User: How does this starting antibody Fv sit on its target, limonene-1,2-epoxide hydrolase from Actinomycetes?

Target: MSIDNERVVRDFLGAMGPTPADIGAAVDRFLTEDCVWENPGSPVCRGREQIMALMPPAFAQLVVRFRSVAVTGDTVLVERVEDMLRTDGTPIAANLKVAAAFELRDGRISAWRDYFDITRLISESEDTAG

Starting design: VH: QVQLQESGPGLVKPSETLSLTCTVSGFTPPIYVDHWVRQAPGKGLEWLGVITHVGLTAYNTPFTSRLTISVDTSKNQFSLKLSSVTAADTAVYYCARVEKRALAHWGQGTLVTVSS VL: EIVLTQSPDFQSVTPKEKVTITCRASQSVGSYLHWYQQKPDQSPKLLIKHATTLESGIPSRFSGSGSGTDFTLTINSLEAEDAATYYCQQSNGFPRTFGQGTKLEIK

This is the structural model for those sequences.
Amino acid sequence: MSIDNERVVRDFLGAMGPTPADIGAAVDRFLTEDCVWENPGSPVCRGREQIMALMPPAFAQLVVRFRSVAVTGDTVLVERVEDMLRTDGTPIAANLKVAAAFELRDGRISAWRDYFDITRLISESEDTAG
Amino acid sequence: QVQLQESGPGLVKPSETLSLTCTVSGFTPPIYVDHWVRQAPGKGLEWLGVITHVGLTAYNTPFTSRLTISVDTSKNQFSLKLSSVTAADTAVYYCARVEKRALAHWGQGTLVTVSS
Amino acid sequence: EIVLTQSPDFQSVTPKEKVTITCRASQSVGSYLHWYQQKPDQSPKLLIKHATTLESGIPSRFSGSGSGTDFTLTINSLEAEDAATYYCQQSNGFPRTFGQGTKLEIK
Repeated sequence: MSIDNERVVRDFLGAMGPTPADIGAAVDRFLTEDCVWENPGSPVCRGREQIMALMPPAFAQLVVRFRSVAVTGDTVLVERVEDMLRTDGTPIAANLKVAAAFELRDGRISAWRDYFDITRLISESEDTAG
Repeated sequence: QVQLQESGPGLVKPSETLSLTCTVSGFTPPIYVDHWVRQAPGKGLEWLGVITHVGLTAYNTPFTSRLTISVDTSKNQFSLKLSSVTAADTAVYYCARVEKRALAHWGQGTLVTVSS
Repeated sequence: EIVLTQSPDFQSVTPKEKVTITCRASQSVGSYLHWYQQKPDQSPKLLIKHATTLESGIPSRFSGSGSGTDFTLTINSLEAEDAATYYCQQSNGFPRTFGQGTKLEIK
């Protein structure tokens, strides 16, 4: 049986919310125990515990608008625009353009690498800080 | 009321690593962004870098190879490590917290002397 | 990198005098320009944020103006306690940068 790695990635990103508990459930369901998560400007996270620790406490939902998705072997490449929302629906970040690579093992995500403009995200955080 | 306090050794030998911690007390907002700024004796303010509460960083260009800023949200702390120091790194080091992009709250500063 | 150039570097001033300090940015920073006061042996203190907004607790004799590349800090009636070094700082681009400072002394 072939595993549809594109569907796994789309389902993972779609399962990130609308509550912080749902984000935890998505991480448990879709990521390998040893998953490596890399974000610009952040420490590399190794394993689900470190991944959850990096999530902001107020982060409740990821809303993704896919632009392009490509699959090569066990890698899924994604071009997307996303909003990161609080529980009340207000944005932590809005319209963030993200390119990503997902590596899969046995139908679960074993590596997750995001690429985006870190300086815009820092400045947006400063606009809402305080 | 937010209060910031720098701590760490006041004397560091050349070639070693300067290590400082900023401890933040009082109100902690759900989103916060913190900066390190230094001032050599008799000189102006020099921006070193920034960290968000989720660990996103940006560094001033001359320091990208030597500077690491980190945050520990469980302790309400963020820290600075500057490797391979020289006498040119002798300065008062300030931590500061942002409100709406402005550095609204500053620590008292701590003098670090690099003795050669 | 956005360079901020202050003028003058130094000014000796008489109490009650109006003082003007300028900050010119090498490229537009919009309204993301802030002013700080630093007295001897003290931390910087935020005076003006976003070019024109007076920080809570700062005397009304301080005001800020400008946008884009040309900014001014004004002290309308100088007090002796205003002897300090003043810095502009931009938060539009990375790295964040400060002006070189303007030192005011009382005659």

Model: All structures and binding effects here are predicted from computer models, not measured. With each chain numbered sequentially, the Fv covers the target's Ile118–Asp127 helix and the tail beyond. Heavy-chain Val50, Thr52 and Leu56 and light-chain Phe94 surround target Ile122, while heavy-chain His35 and Arg101 and light-chain Arg96 bond to target Glu126.

User: With that baseline, what about heavy-chain Val33Asn + Thr57Gln + Glu99Thr?

Model: Val33 rests on target Ser125 and Glu126; the others are peripheral. The modelled interface holds level. Asn33 hydrogen-bonds to target Ser125 and the Ile122 backbone, perhaps only repaying the cost of burying an amide.

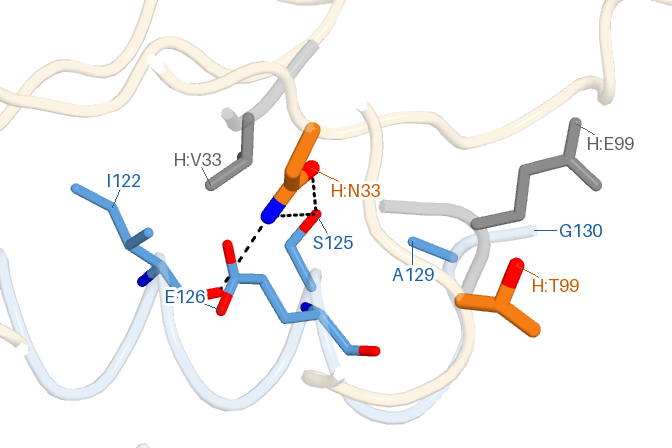
Heavy-chain Val33Asn + Glu99Thr near target Ser125 and Ala129, with old side chains gray, new ones orange and target residues blue. Each close-up shows one of several predicted models, with close polar atoms joined by dashes; the text counts only contacts that most of the models share.

User: And heavy-chain Val33Asn + Leu56Glu?

Model: Leu56 covers target Ile118, Leu121 and Ile122. The modelled interface is about unchanged. Asn33 bonds as before, and Glu56 still meets both isoleucines, probably through its carbon stem.

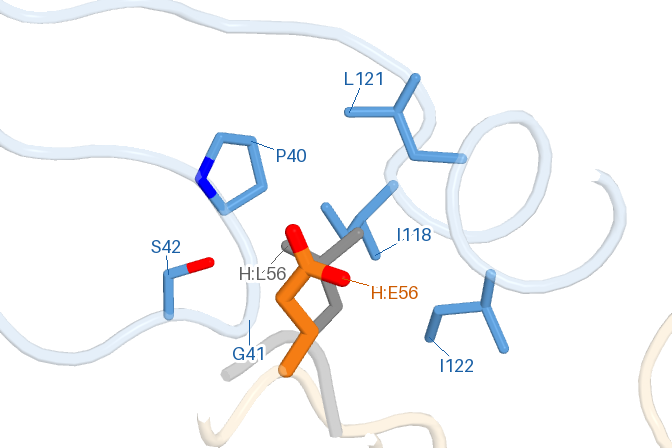
Heavy-chain Leu56Glu near target Ile118, Leu121 and Ile122.

User: Heavy-chain Arg101Leu + light-chain Arg96His?

Model: These arginines form salt bridges with target Asp127 and Glu126, respectively. The modelled interface deteriorates sharply. No reliable pose emerges, so lost charge pairing is only a plausible cause.

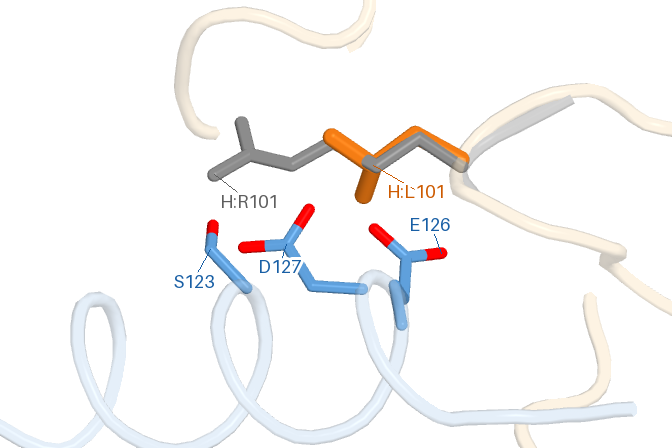
Heavy-chain Arg101Leu, overlaid on the baseline pose, near target Glu126 and Asp127.

User: Heavy-chain Ala58Thr + light-chain Tyr32Asp?

Model: Ala58 grazes target Ile122, and Tyr32 target Asp127. Little changes overall. Thr58 settles against Ile122 while Asp32 has no lasting partner, suggesting that the tyrosine contributes little.

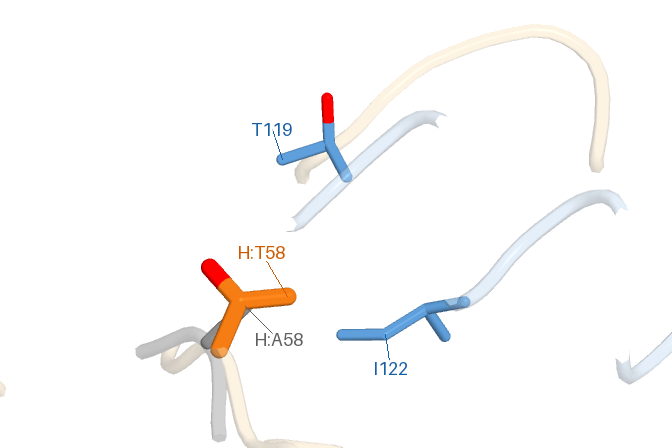
Heavy-chain Ala58Thr near target Thr119 and Ile122.

User: What about heavy-chain Ile31Ala + Val50Ile + Arg101Leu?

Model: Ile31 meets target Ser125 and the tail, Val50 target Ile122, and Arg101 the helix's acidic end. The modelled interface deteriorates. Ile50 adds contact with Glu126, but Ala31 scarcely reaches the target and Leu101 cannot form the salt bridge. Either loss could matter.

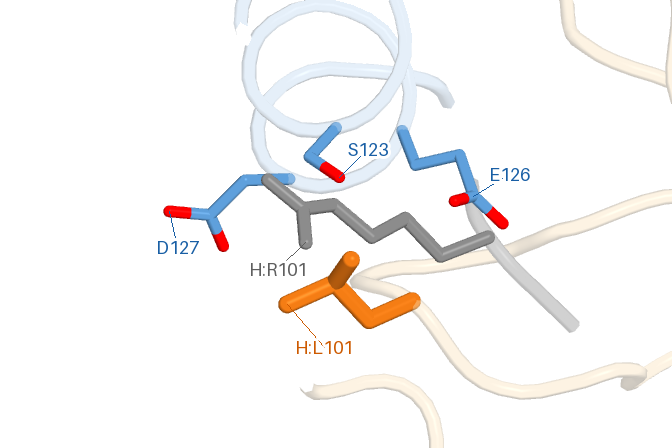
Heavy-chain Arg101Leu near target Ser123, Glu126 and Asp127.

User: Heavy-chain Thr57Leu + Lys100Arg?

Model: Thr57 brushes target Gly41; Lys100 bonds to the backbone of target Glu126 and Ala129. The modelled interface stays comparable. Arg100 bonds to both through its own backbone, which may explain the tolerance.

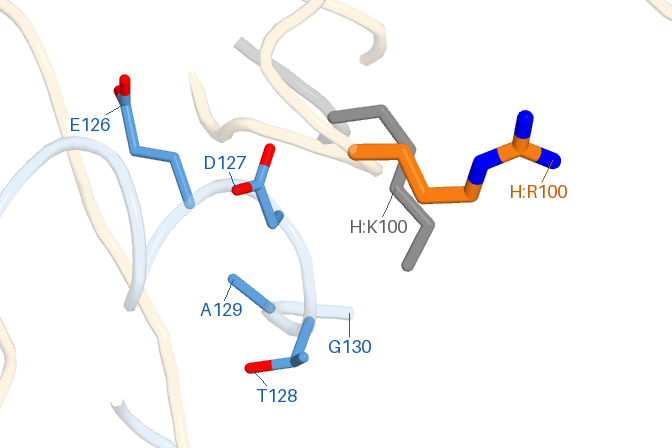
Heavy-chain Lys100Arg near target Glu126 and Ala129.

User: Heavy-chain Ile31Trp + Leu56Thr + Glu99Met?

Model: Ile31 and, faintly, Glu99 touch the target's tail, while Leu56 lies on its helix. The result is roughly even. Trp31 reaches target Pro56 and Ile92, and Met99 target Gly130, but Thr56 loses target Leu121. Gains and losses may cancel.

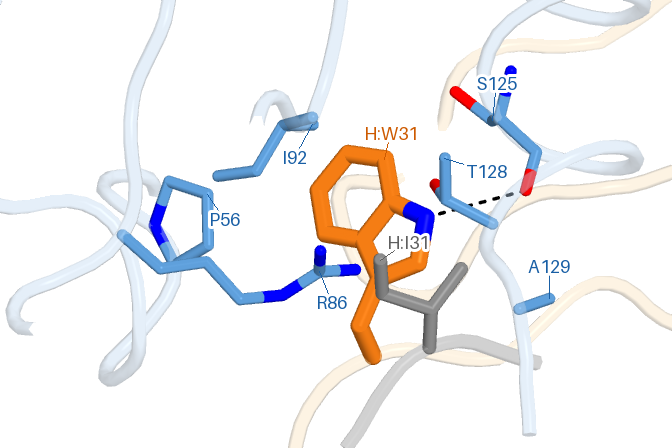
Heavy-chain Ile31Trp near target Pro56, Ile92 and Ser125.

User: Heavy-chain Pro29Glu + Ile31Val + light-chain Glu55Gln?

Model: Pro29 and Ile31 contact target Gly130; Glu55 has no stable partner. The modelled interface holds steady. Val31 keeps target Ala129, and both Gly130 contacts disappear, possibly offset by a new bond there from heavy-chain Lys100.

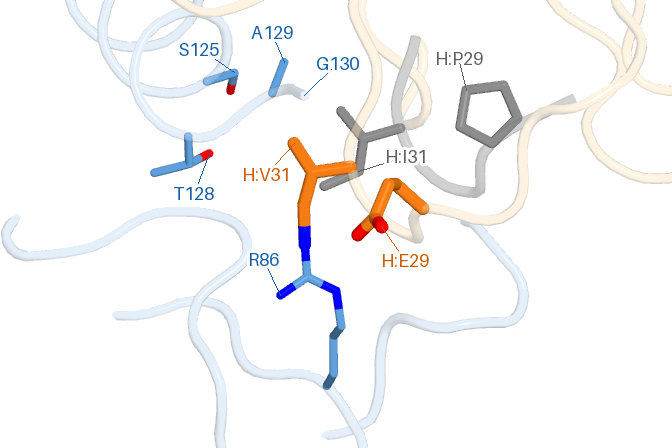
Heavy-chain Pro29Glu + Ile31Val near target Ala129 and Gly130.

User: Heavy-chain Thr52Gln + Arg101Leu + light-chain Phe94Leu?

Model: Thr52 and Phe94 flank target Ile122, and Arg101 pairs with target Asp127. Here the modelled interface deteriorates, leaving no trustworthy pose to inspect. Every variant containing Arg101Leu suffers, although none isolates it.

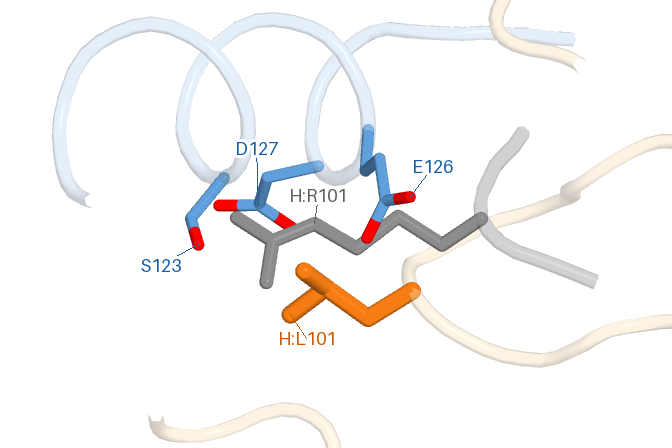
Heavy-chain Arg101Leu with target Ser123, Glu126 and Asp127.

User: What about heavy-chain Val33Ile + Ala58Val?

Model: Val33 lies against target Ser125 and Glu126, while Ala58 skims target Ile122. The modelled interface improves, and this becomes the baseline. Ile33 keeps both partners, and Val58 reaches target Ile118. Slightly larger hydrophobic side chains probably fit the helix more snugly, though neither earns separate credit.

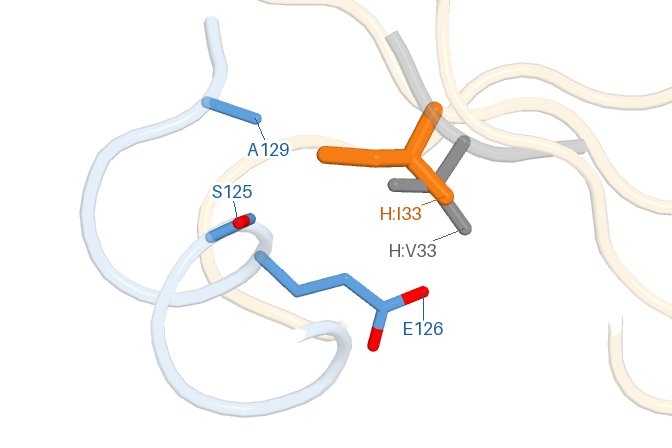
Heavy-chain Val33Ile near target Ser125, Glu126 and Ala129.

User: From there, heavy-chain Val58Phe + Glu99Thr + Lys100Tyr?

Model: Val58 touches target Ile118, Glu99 skirts the tail, and Lys100 bonds to target Ala129. The modelled interface deteriorates. Tyr100 adds tail contacts, but Phe58 shifts to target Thr119, and heavy-chain Thr57 loses the baseline's backbone bond with target Gly41. The phenyl ring may be too bulky.

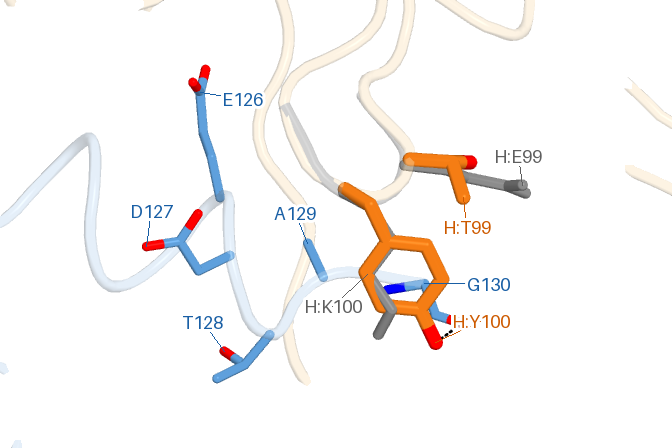
Heavy-chain Glu99Thr + Lys100Tyr near target Ala129 and Gly130, with the baseline overlaid on the new pose.

User: Heavy-chain His35Ile + Val98Trp?

Model: His35 hydrogen-bonds to target Glu126, which Val98 also touches. The modelled interface deteriorates severely. Trp98 still meets the glutamate, but Ile35 offers no bond, probably leaving a buried charge less well satisfied.

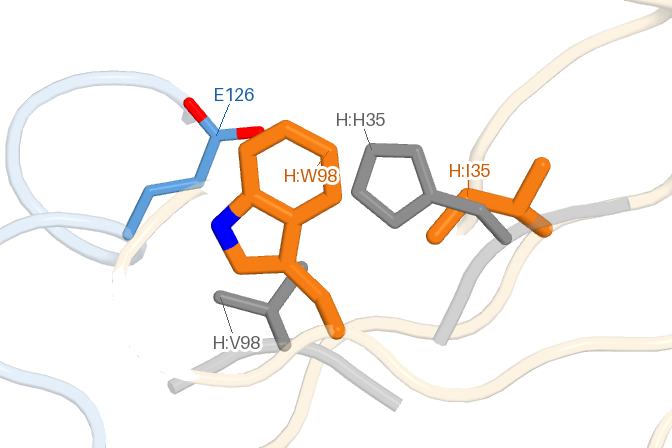
Heavy-chain His35Ile + Val98Trp near target Glu126.

User: Heavy-chain Val50Tyr + Leu56Val?

Model: Val50 sits on target Ile122, and Leu56 on target Ile118 and Leu121. With this pair, the modelled interface deteriorates. Tyr50 bonds to target Glu126 while heavy-chain His35 lets go of it, and Val56 loses Leu121. Crowding or thinner packing could be responsible.

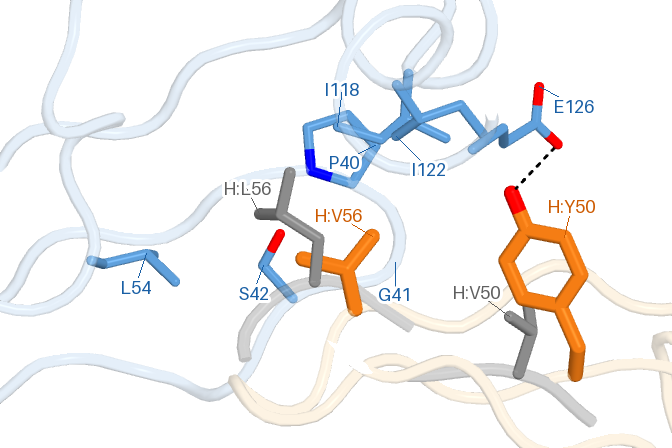
Heavy-chain Val50Tyr + Leu56Val near target Ile118, Ile122 and Glu126.

User: Heavy-chain Ile31Val + His53Asp + light-chain Glu55Gln?

Model: In this baseline, Ile31 leans on target Arg86, His53 grazes target Pro57, and Glu55 lacks a steady contact. The modelled interface improves greatly, making this the baseline. Asp53 forms a salt bridge with Arg86, and Val31 touches Arg86 and the target's tail. The new charge pair is the likeliest cause, since the other two mutations appeared in an earlier neutral variant, but it is never tested alone.

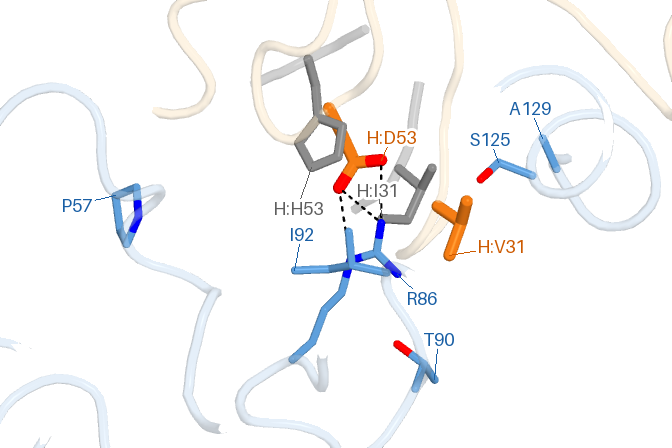
Heavy-chain Ile31Val + His53Asp near target Pro57, Arg86 and Ala129.

User: Which design is best overall?

Model: The one carrying heavy-chain Ile31Val + Val33Ile + His53Asp + Ala58Val + light-chain Glu55Gln. Its interface is confidently modelled and greatly improved over the start.

Final design: VH: QVQLQESGPGLVKPSETLSLTCTVSGFTPPVYIDHWVRQAPGKGLEWLGVITDVGLTVYNTPFTSRLTISVDTSKNQFSLKLSSVTAADTAVYYCARVEKRALAHWGQGTLVTVSS VL: EIVLTQSPDFQSVTPKEKVTITCRASQSVGSYLHWYQQKPDQSPKLLIKHATTLQSGIPSRFSGSGSGTDFTLTINSLEAEDAATYYCQQSNGFPRTFGQGTKLEIK

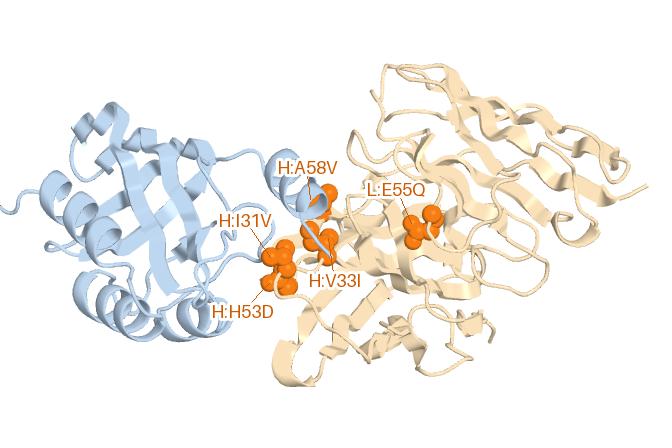
The final complex, with the target pale blue, the binder pale orange and mutated side chains as orange spheres.

User: What does this target want from a binder?

Model: The predictions favor polar partners for its charges: heavy-chain His35 and light-chain Arg96 for target Glu126, heavy-chain Arg101 for target Asp127, and heavy-chain Asp53 for target Arg86.

They also favor close packing along the helix. Heavy-chain Val50, Thr52, Leu56 and Val58, with light-chain Phe94, cover the hydrophobic patch around target Ile118 and Ile122, while heavy-chain Val31 and Ile33 supply modest aliphatic side chains toward the tail.

Heavy-chain positions 31, 57 and 99 appear fairly tolerant. Although the evidence comes from combined mutations, the predictions disfavor removing the partners of the target's acidic residues or placing bulky aromatics at heavy-chain positions 50, 58 and 98.